Student: How does a nanobody grip a site where greasy methionine, leucine and valine side chains lie among acidic residues and histidines? That is the problem posed by ClpS, the bacterial adapter protein of the ATP-dependent Clp protease.

The target sequence is: MATEPGQHRGTAILEREEARDAKPPRWKVVLLNDDYTTMEFVIHVLKSYFHKSHAEATELMLTVHEQGSAVAGVYSRDIAETKVAQVQAAATAEGHPLRCRAEPE

The starting nanobody is: QVQLVESGGGLVQAGGSLRLSCAASGSTSRLYLMGWYRQAPGKQRDFLAVIDSDGNTTYADSVKGRFTISRDNAKNTAYLQMNSLKVEDTAVYYCAAALEGGPMRLYWGQGTQVTVSS

Structure prediction before any mutation:
Amino acid sequence: MATEPGQHRGTAILEREEARDAKPPRWKVVLLNDDYTTMEFVIHVLKSYFHKSHAEATELMLTVHEQGSAVAGVYSRDIAETKVAQVQAAATAEGHPLRCRAEPE
Amino acid sequence: QVQLVESGGGLVQAGGSLRLSCAASGSTSRLYLMGWYRQAPGKQRDFLAVIDSDGNTTYADSVKGRFTISRDNAKNTAYLQMNSLKVEDTAVYYCAAALEGGPMRLYWGQGTQVTVSS
Repeated sequence: MATEPGQHRGTAILEREEARDAKPPRWKVVLLNDDYTTMEFVIHVLKSYFHKSHAEATELMLTVHEQGSAVAGVYSRDIAETKVAQVQAAATAEGHPLRCRAEPE
Repeated sequence: QVQLVESGGGLVQAGGSLRLSCAASGSTSRLYLMGWYRQAPGKQRDFLAVIDSDGNTTYADSVKGRFTISRDNAKNTAYLQMNSLKVEDTAVYYCAAALEGGPMRLYWGQGTQVTVSS
């Protein structure tokens, strides 16, 4: 019975995440204002990657302008980092300098 | 450059109605958004409503159902119909506008005072 096995390695398959923390912190994805990215592109990003309605995206875009930044969503770290990567790739593809980052909540 | 001129402010009793107008002039051929904000003394400026060139509207929750934004694209004018006014609606109301294809930048009017008395 050689394998009480999976307790260390977890048979290959299951490097289960073992979060030792009681609760992983949430991460904010923040969009930043700039002088070149169009309002339409920011609305597109919020609808496409953050699943905002048109109304919600419009209000958030205006907040980015007025406040210099706005929180587009709050997620687990892995999801927040994925959202940042998606936004940065979309901005680069369309030639916009839009900045996006993940910050602990 | 876009210039915005608000009109229609004034004194009104609680429960009453008021209609604000905002006329845009200057380089208006690409006018994309027109909207309304307000600022009460000692408070931050609050978003109220915005309308795009296709007529899609967005409202702050605090005024949804009481305020209606509309626009006349031929006149480059936006309107804010305010119904069921409350004393807490007392503020300076500002028109704002943004151009299509431009950066995230708003043009602002000078504001019009709305005072709601009980």

Tutor: It has to cover the nonpolar surface while giving nearby polar groups suitable partners. The structures and binding effects we discuss all come from prediction rather than measurement. Numbering runs sequentially along each chain, with no antibody scheme. Substitutions are always in the binder, and each round is compared with the parent, the best design so far.

Student: What happens with E100Y and G101Y in CDR3?

Tutor: The modelled interaction gets weaker. Binder E100 sits near the like charge of target E40, which G101 hydrogen-bonds through its backbone. Removing a repulsion sounds helpful, but two rings may crowd the loop. The variant has no reliable pose, so that is an inference.

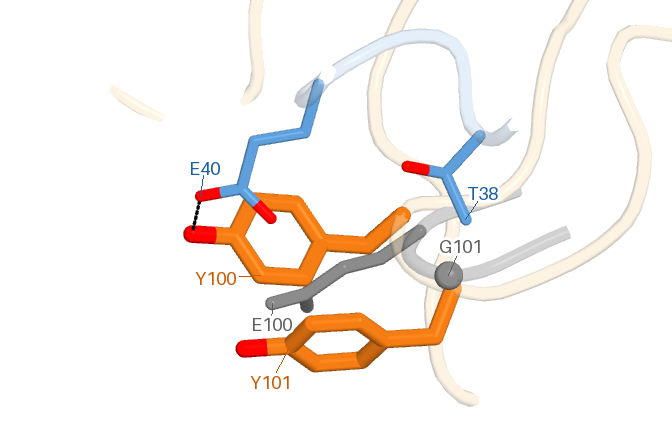
E100Y and G101Y beside target T38 and E40, with old side chains gray, new ones orange and target residues blue. Dashes in these pictures mark polar contacts in a single prediction; the discussion ignores those that don't recur across predictions.

Student: And Y32D in CDR1 with V50I in CDR2?

Tutor: The calculation strongly disfavors them. Binder Y32 rests against target E40, and V50 against target L62. The new contacts are uncertain, but aspartate would replace a packing ring with an acid facing another acid.

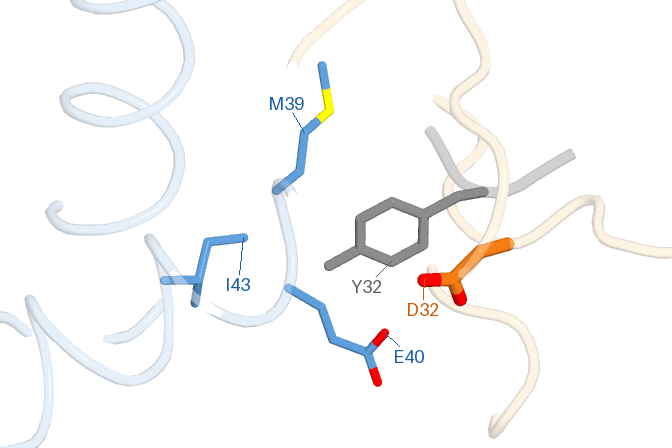
Y32D with target M39, E40 and I43.

Student: What about T58Y and E100N?

Tutor: Predicted binding falls sharply, with no dependable pose. Binder T58, in CDR2, meets target A55, where tyrosine may be too bulky. Asparagine removes the charge near target E40, yet that does not rescue the pair.

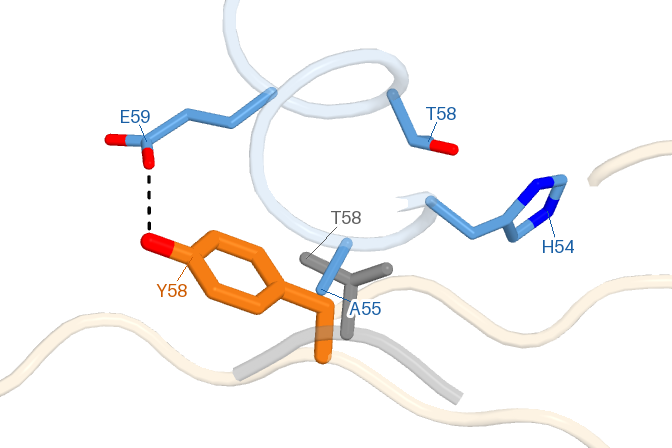
T58Y with target H54, A55, T58 and E59.

Student: Suppose CDR3 takes G101V and P103T.

Tutor: The modelled interaction gets much weaker. Binder P103 lies against target D35, close along the loop to G101's bond with target E40. The variant cannot be placed confidently; perhaps two branched residues distort a turn shaped by glycine and proline.

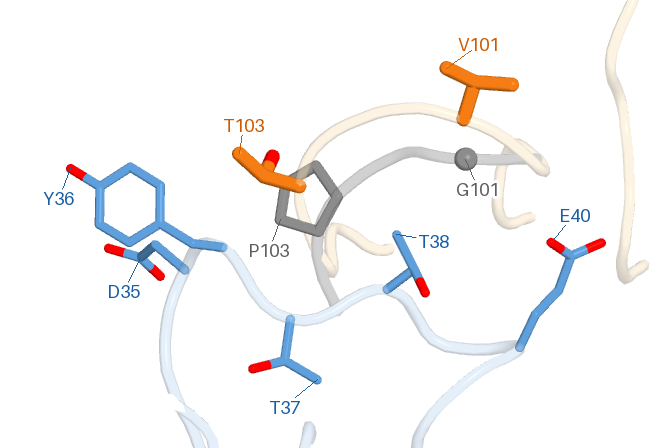
G101V and P103T with target D35, Y36, T37, T38 and E40.

Student: How do L33P in CDR1 and N56H in CDR2 fare?

Tutor: They are heavily disfavored by the calculation. Binder L33 only grazes target M39, M61 and L62, and N56 brushes target H54. Such light contacts hardly explain the loss, and no clear pose emerges. Proline might disturb the backbone.

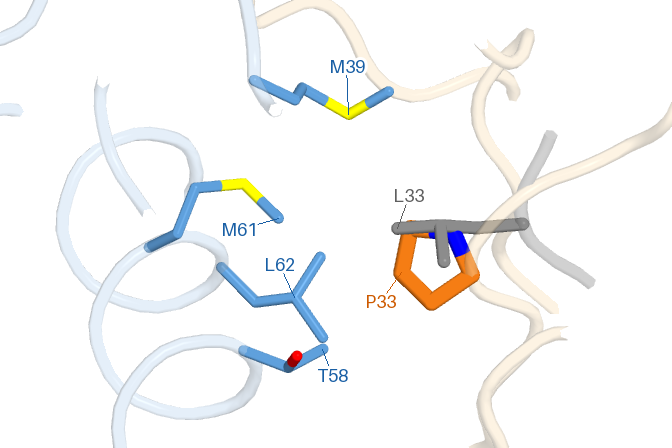
L33P with target M39, T58, M61 and L62.

Student: Then T57I in CDR2 with R105L in CDR3?

Tutor: The prediction is essentially unchanged, so the parent stays. Binder position 57 loses a faint touch on target A55. R105 gives up its salt bridge to target D35, and the leucine just skims target M39 and H65. That bridge appears dispensable, perhaps because water competes for the charges.

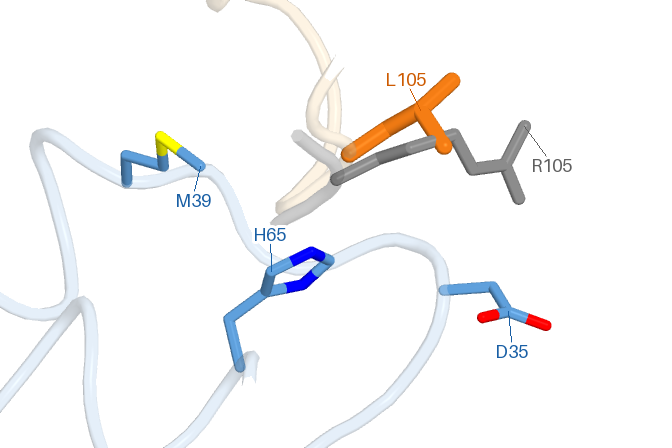
R105L with target D35, M39 and H65.

Student: What of L33F, A98V and L106P?

Tutor: The calculation goes strongly against them. In CDR3, A98 contacts target M39, while L106 covers target M39, L62 and H65 and hydrogen-bonds to H65 through its backbone. No trustworthy pose remains. Phenylalanine and valine may crowd the methionine, and proline lacks both leucine's reach and a backbone NH.

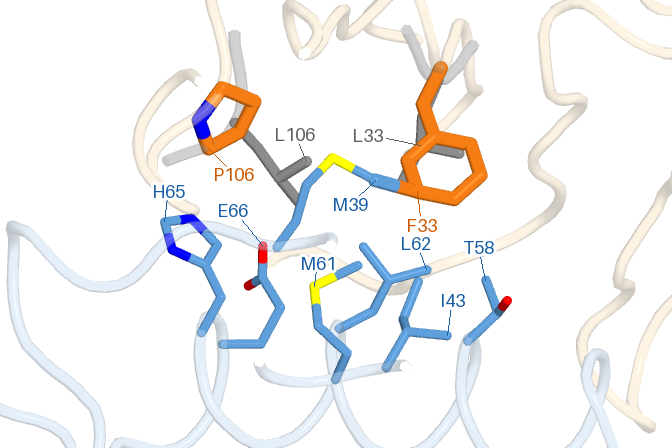
L33F and L106P with target residues including M39, M61, L62 and H65.

Student: And T58M, M104W and L106H?

Tutor: The modelled interaction weakens greatly and the pose is unresolved. Binder M104, in CDR3, nestles among target N33, T37, M39, V42 and V64, with backbone bonds to T37 and H65. Rigid tryptophan may not fit where flexible methionine does, though the binder's contacts at 58 and 106 are also at stake.

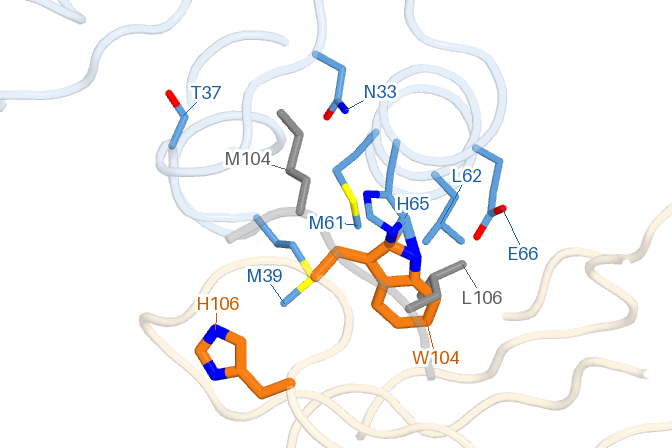
M104W and L106H with target residues including N33, T37, M39, L62 and H65.

Student: Glutamine is closer to methionine in shape. What do N56D, M104Q and L106F give?

Tutor: A large predicted loss, without a settled pose. Glutamine would put a polar amide against target M39, V42 and V64, which may be costly. The new acid near target H54 and the ring near target L62 could also contribute.

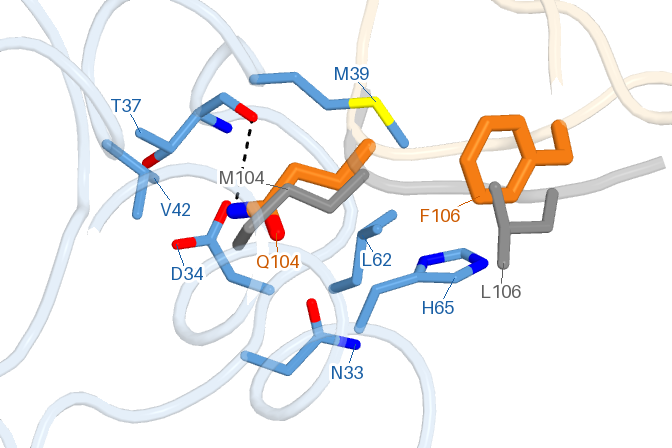
M104Q and L106F with target residues including T37, M39, V42, L62 and H65.

Student: How about D52F, E100G and L106I?

Tutor: This set is disfavored by the calculation. Binder D52, in CDR2, hydrogen-bonds to target H54, which phenylalanine's side chain cannot do. Glycine may loosen CDR3, and isoleucine branches differently against target M39. With the pose uncertain, I cannot separate these effects.

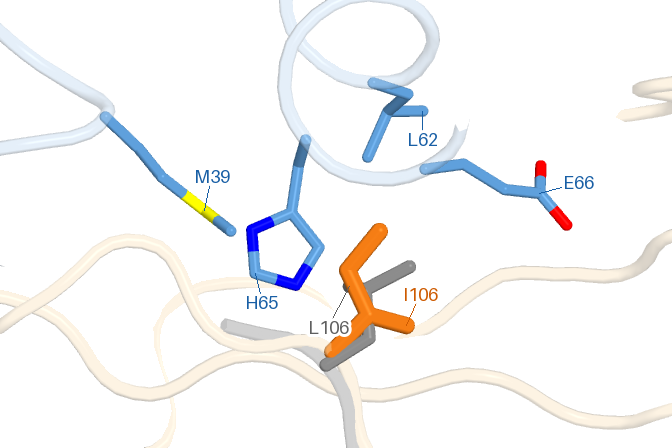
L106I with target M39, L62, H65 and E66.

Student: What do Y32R, A98D and L106T do?

Tutor: They make the modelled interaction far weaker. Arginine could in principle pair with target E40, but no convincing pose supports that. Aspartate and threonine bring charge and polarity to positions that pack against target M39, probably a poor match.

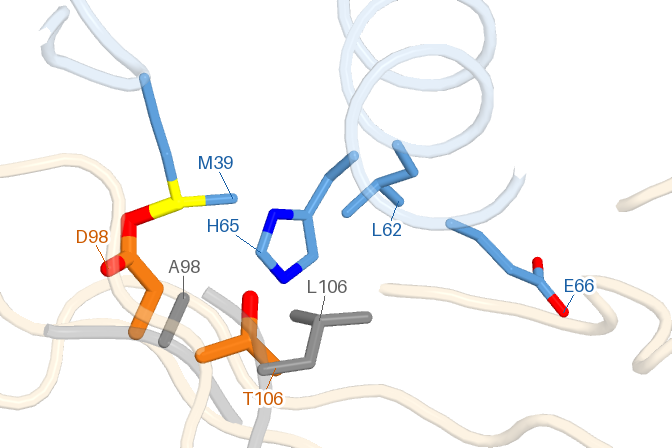
A98D and L106T with target M39, L62, H65 and E66.

Student: And histidines at two positions, G101H and L106H?

Tutor: The pair is strongly disfavored by the calculation, and its placement is unclear. One ring may crowd the turn by target E40; the other replaces leucine's nonpolar cover of target M39 and L62.

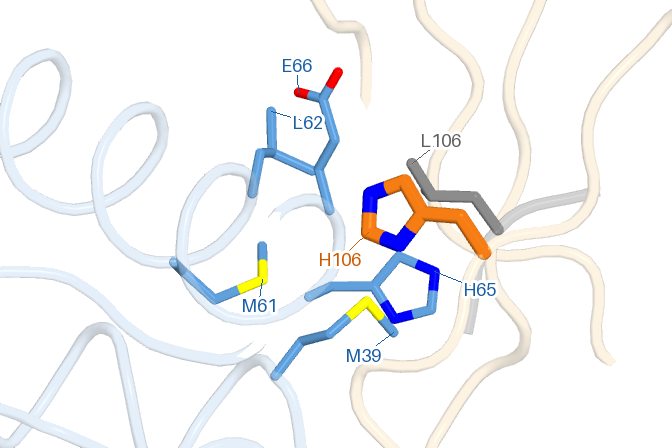
L106H with target M39, M61, L62, H65 and E66.

Student: What about G102L with L106P?

Tutor: Predicted binding drops steeply, leaving no credible pose. Binder G102, in CDR3, only brushes target T37, T38 and M39. Lost leucine packing at 106 is a plausible cause, although proline has a companion substitution each time it appears.

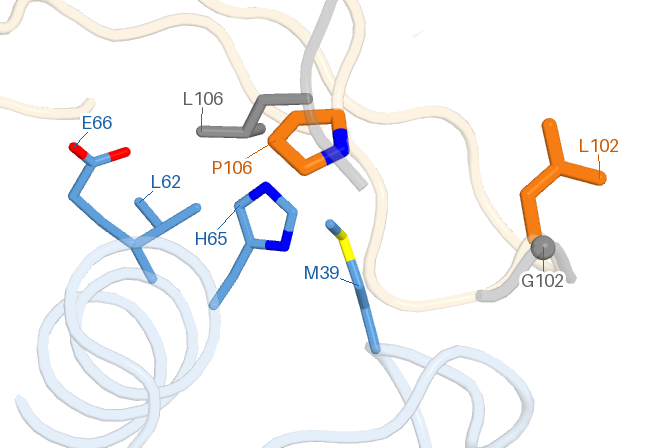
G102L and L106P with target M39, L62, H65 and E66.

Student: How do A98G and G101N turn out?

Tutor: They are strongly favored by the calculation, and this design becomes the parent. G98 has only a faint contact with target M39, while binder Y32 and L33 now pack against that methionine and M104 reaches target M61. N101 keeps the backbone bond to target E40, and binder E100 is no longer close to that acid.

Losing a methyl group may let CDR1 close in. Asparagine also tolerates glycine-like turn geometry better than tyrosine, valine or histidine do. Neither substitution is tested alone, so the credit is shared.

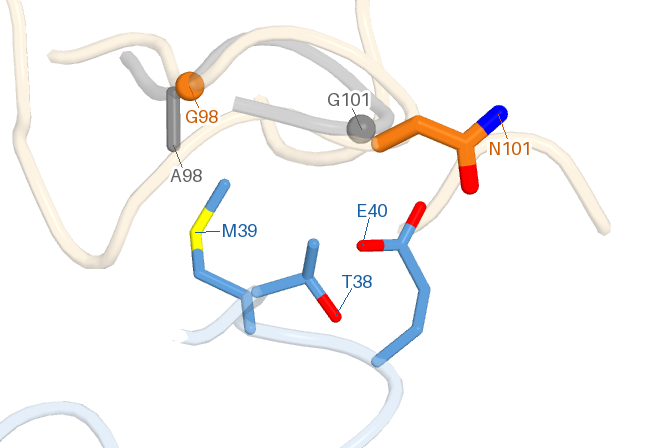
A98G and G101N with target T38, M39 and E40.

Student: From that parent, what about T57P, L99R and G102R?

Tutor: The modelled interaction gets stronger, and all three are carried forward. P57 grazes target A55 as threonine did, and R99 loses leucine's light touch on target M39. In the parent, G102 has a backbone bond to M39; R102 merely skims target T37, T38 and M39.

Binder M104 also loses packing on target N33 and V64, L106 loses target L62, and E100 returns near target E40. These contacts do not explain the gain. Added positive charge may suit the acidic surface, but neither arginine forms a salt bridge to it.

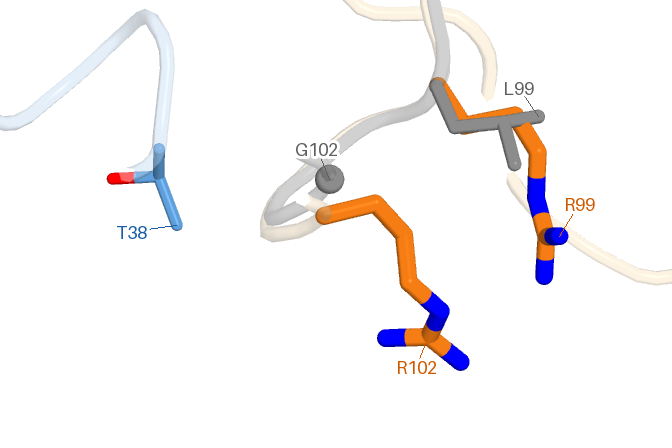
L99R and G102R with target T38.

Student: And Y32D with L106A?

Tutor: The modelled interaction gets much weaker, with no firm pose. Binder Y32 now spans target M39, E40 and I43, and L106 covers target M39 and H65. Shortening both probably uncovers the methionine while placing an acid beside E40.

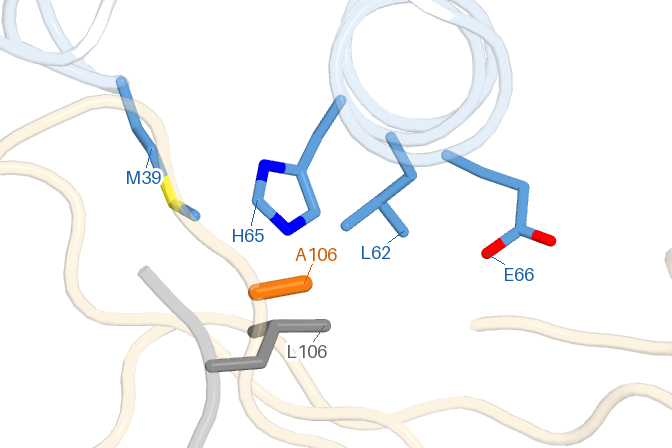
L106A with target M39, L62, H65 and E66.

Student: Which design is best overall?

Tutor: The one carrying T57P, A98G, L99R, G101N and G102R. It is strongly favored over the start by the calculation, and its interface is confidently predicted.

Its sequence is: QVQLVESGGGLVQAGGSLRLSCAASGSTSRLYLMGWYRQAPGKQRDFLAVIDSDGNPTYADSVKGRFTISRDNAKNTAYLQMNSLKVEDTAVYYCAAGRENRPMRLYWGQGTQVTVSS

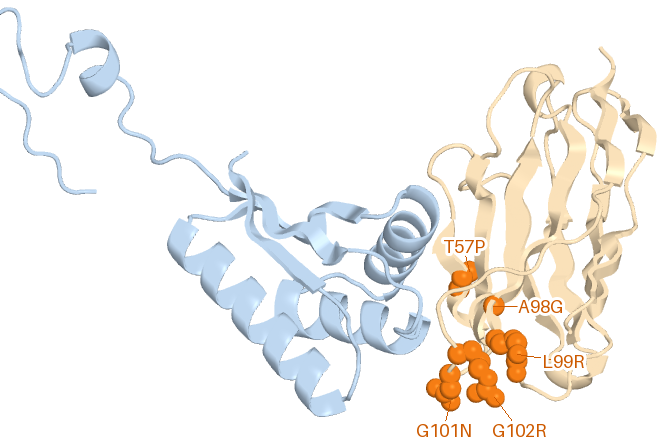
The final complex, with the target pale blue, the binder pale orange and side chains that differ from the start as orange spheres.

Student: So what does this target want from a binder?

Tutor: The predictions favor nonpolar cover around target M39, supplied by binder Y32, L33, M104 and L106, with flexible M104 also reaching target V42 and M61. They favor glycine at binder 98 together with asparagine at 101, and accommodate arginines at 99 and 102.

The preferred design keeps backbone bonds from binder N101 to target E40 and from M104 to target T37 and H65. Binder D52 hydrogen-bonds to target H54, framework Y37 bonds to target E66, and F47 and V50 cover target L62.

The predictions argue against an acid at binder 32, larger residues at 98, rings or branching at 101, and replacing M104 or L106. Every substitution comes in company, so these preferences are inferred from combinations.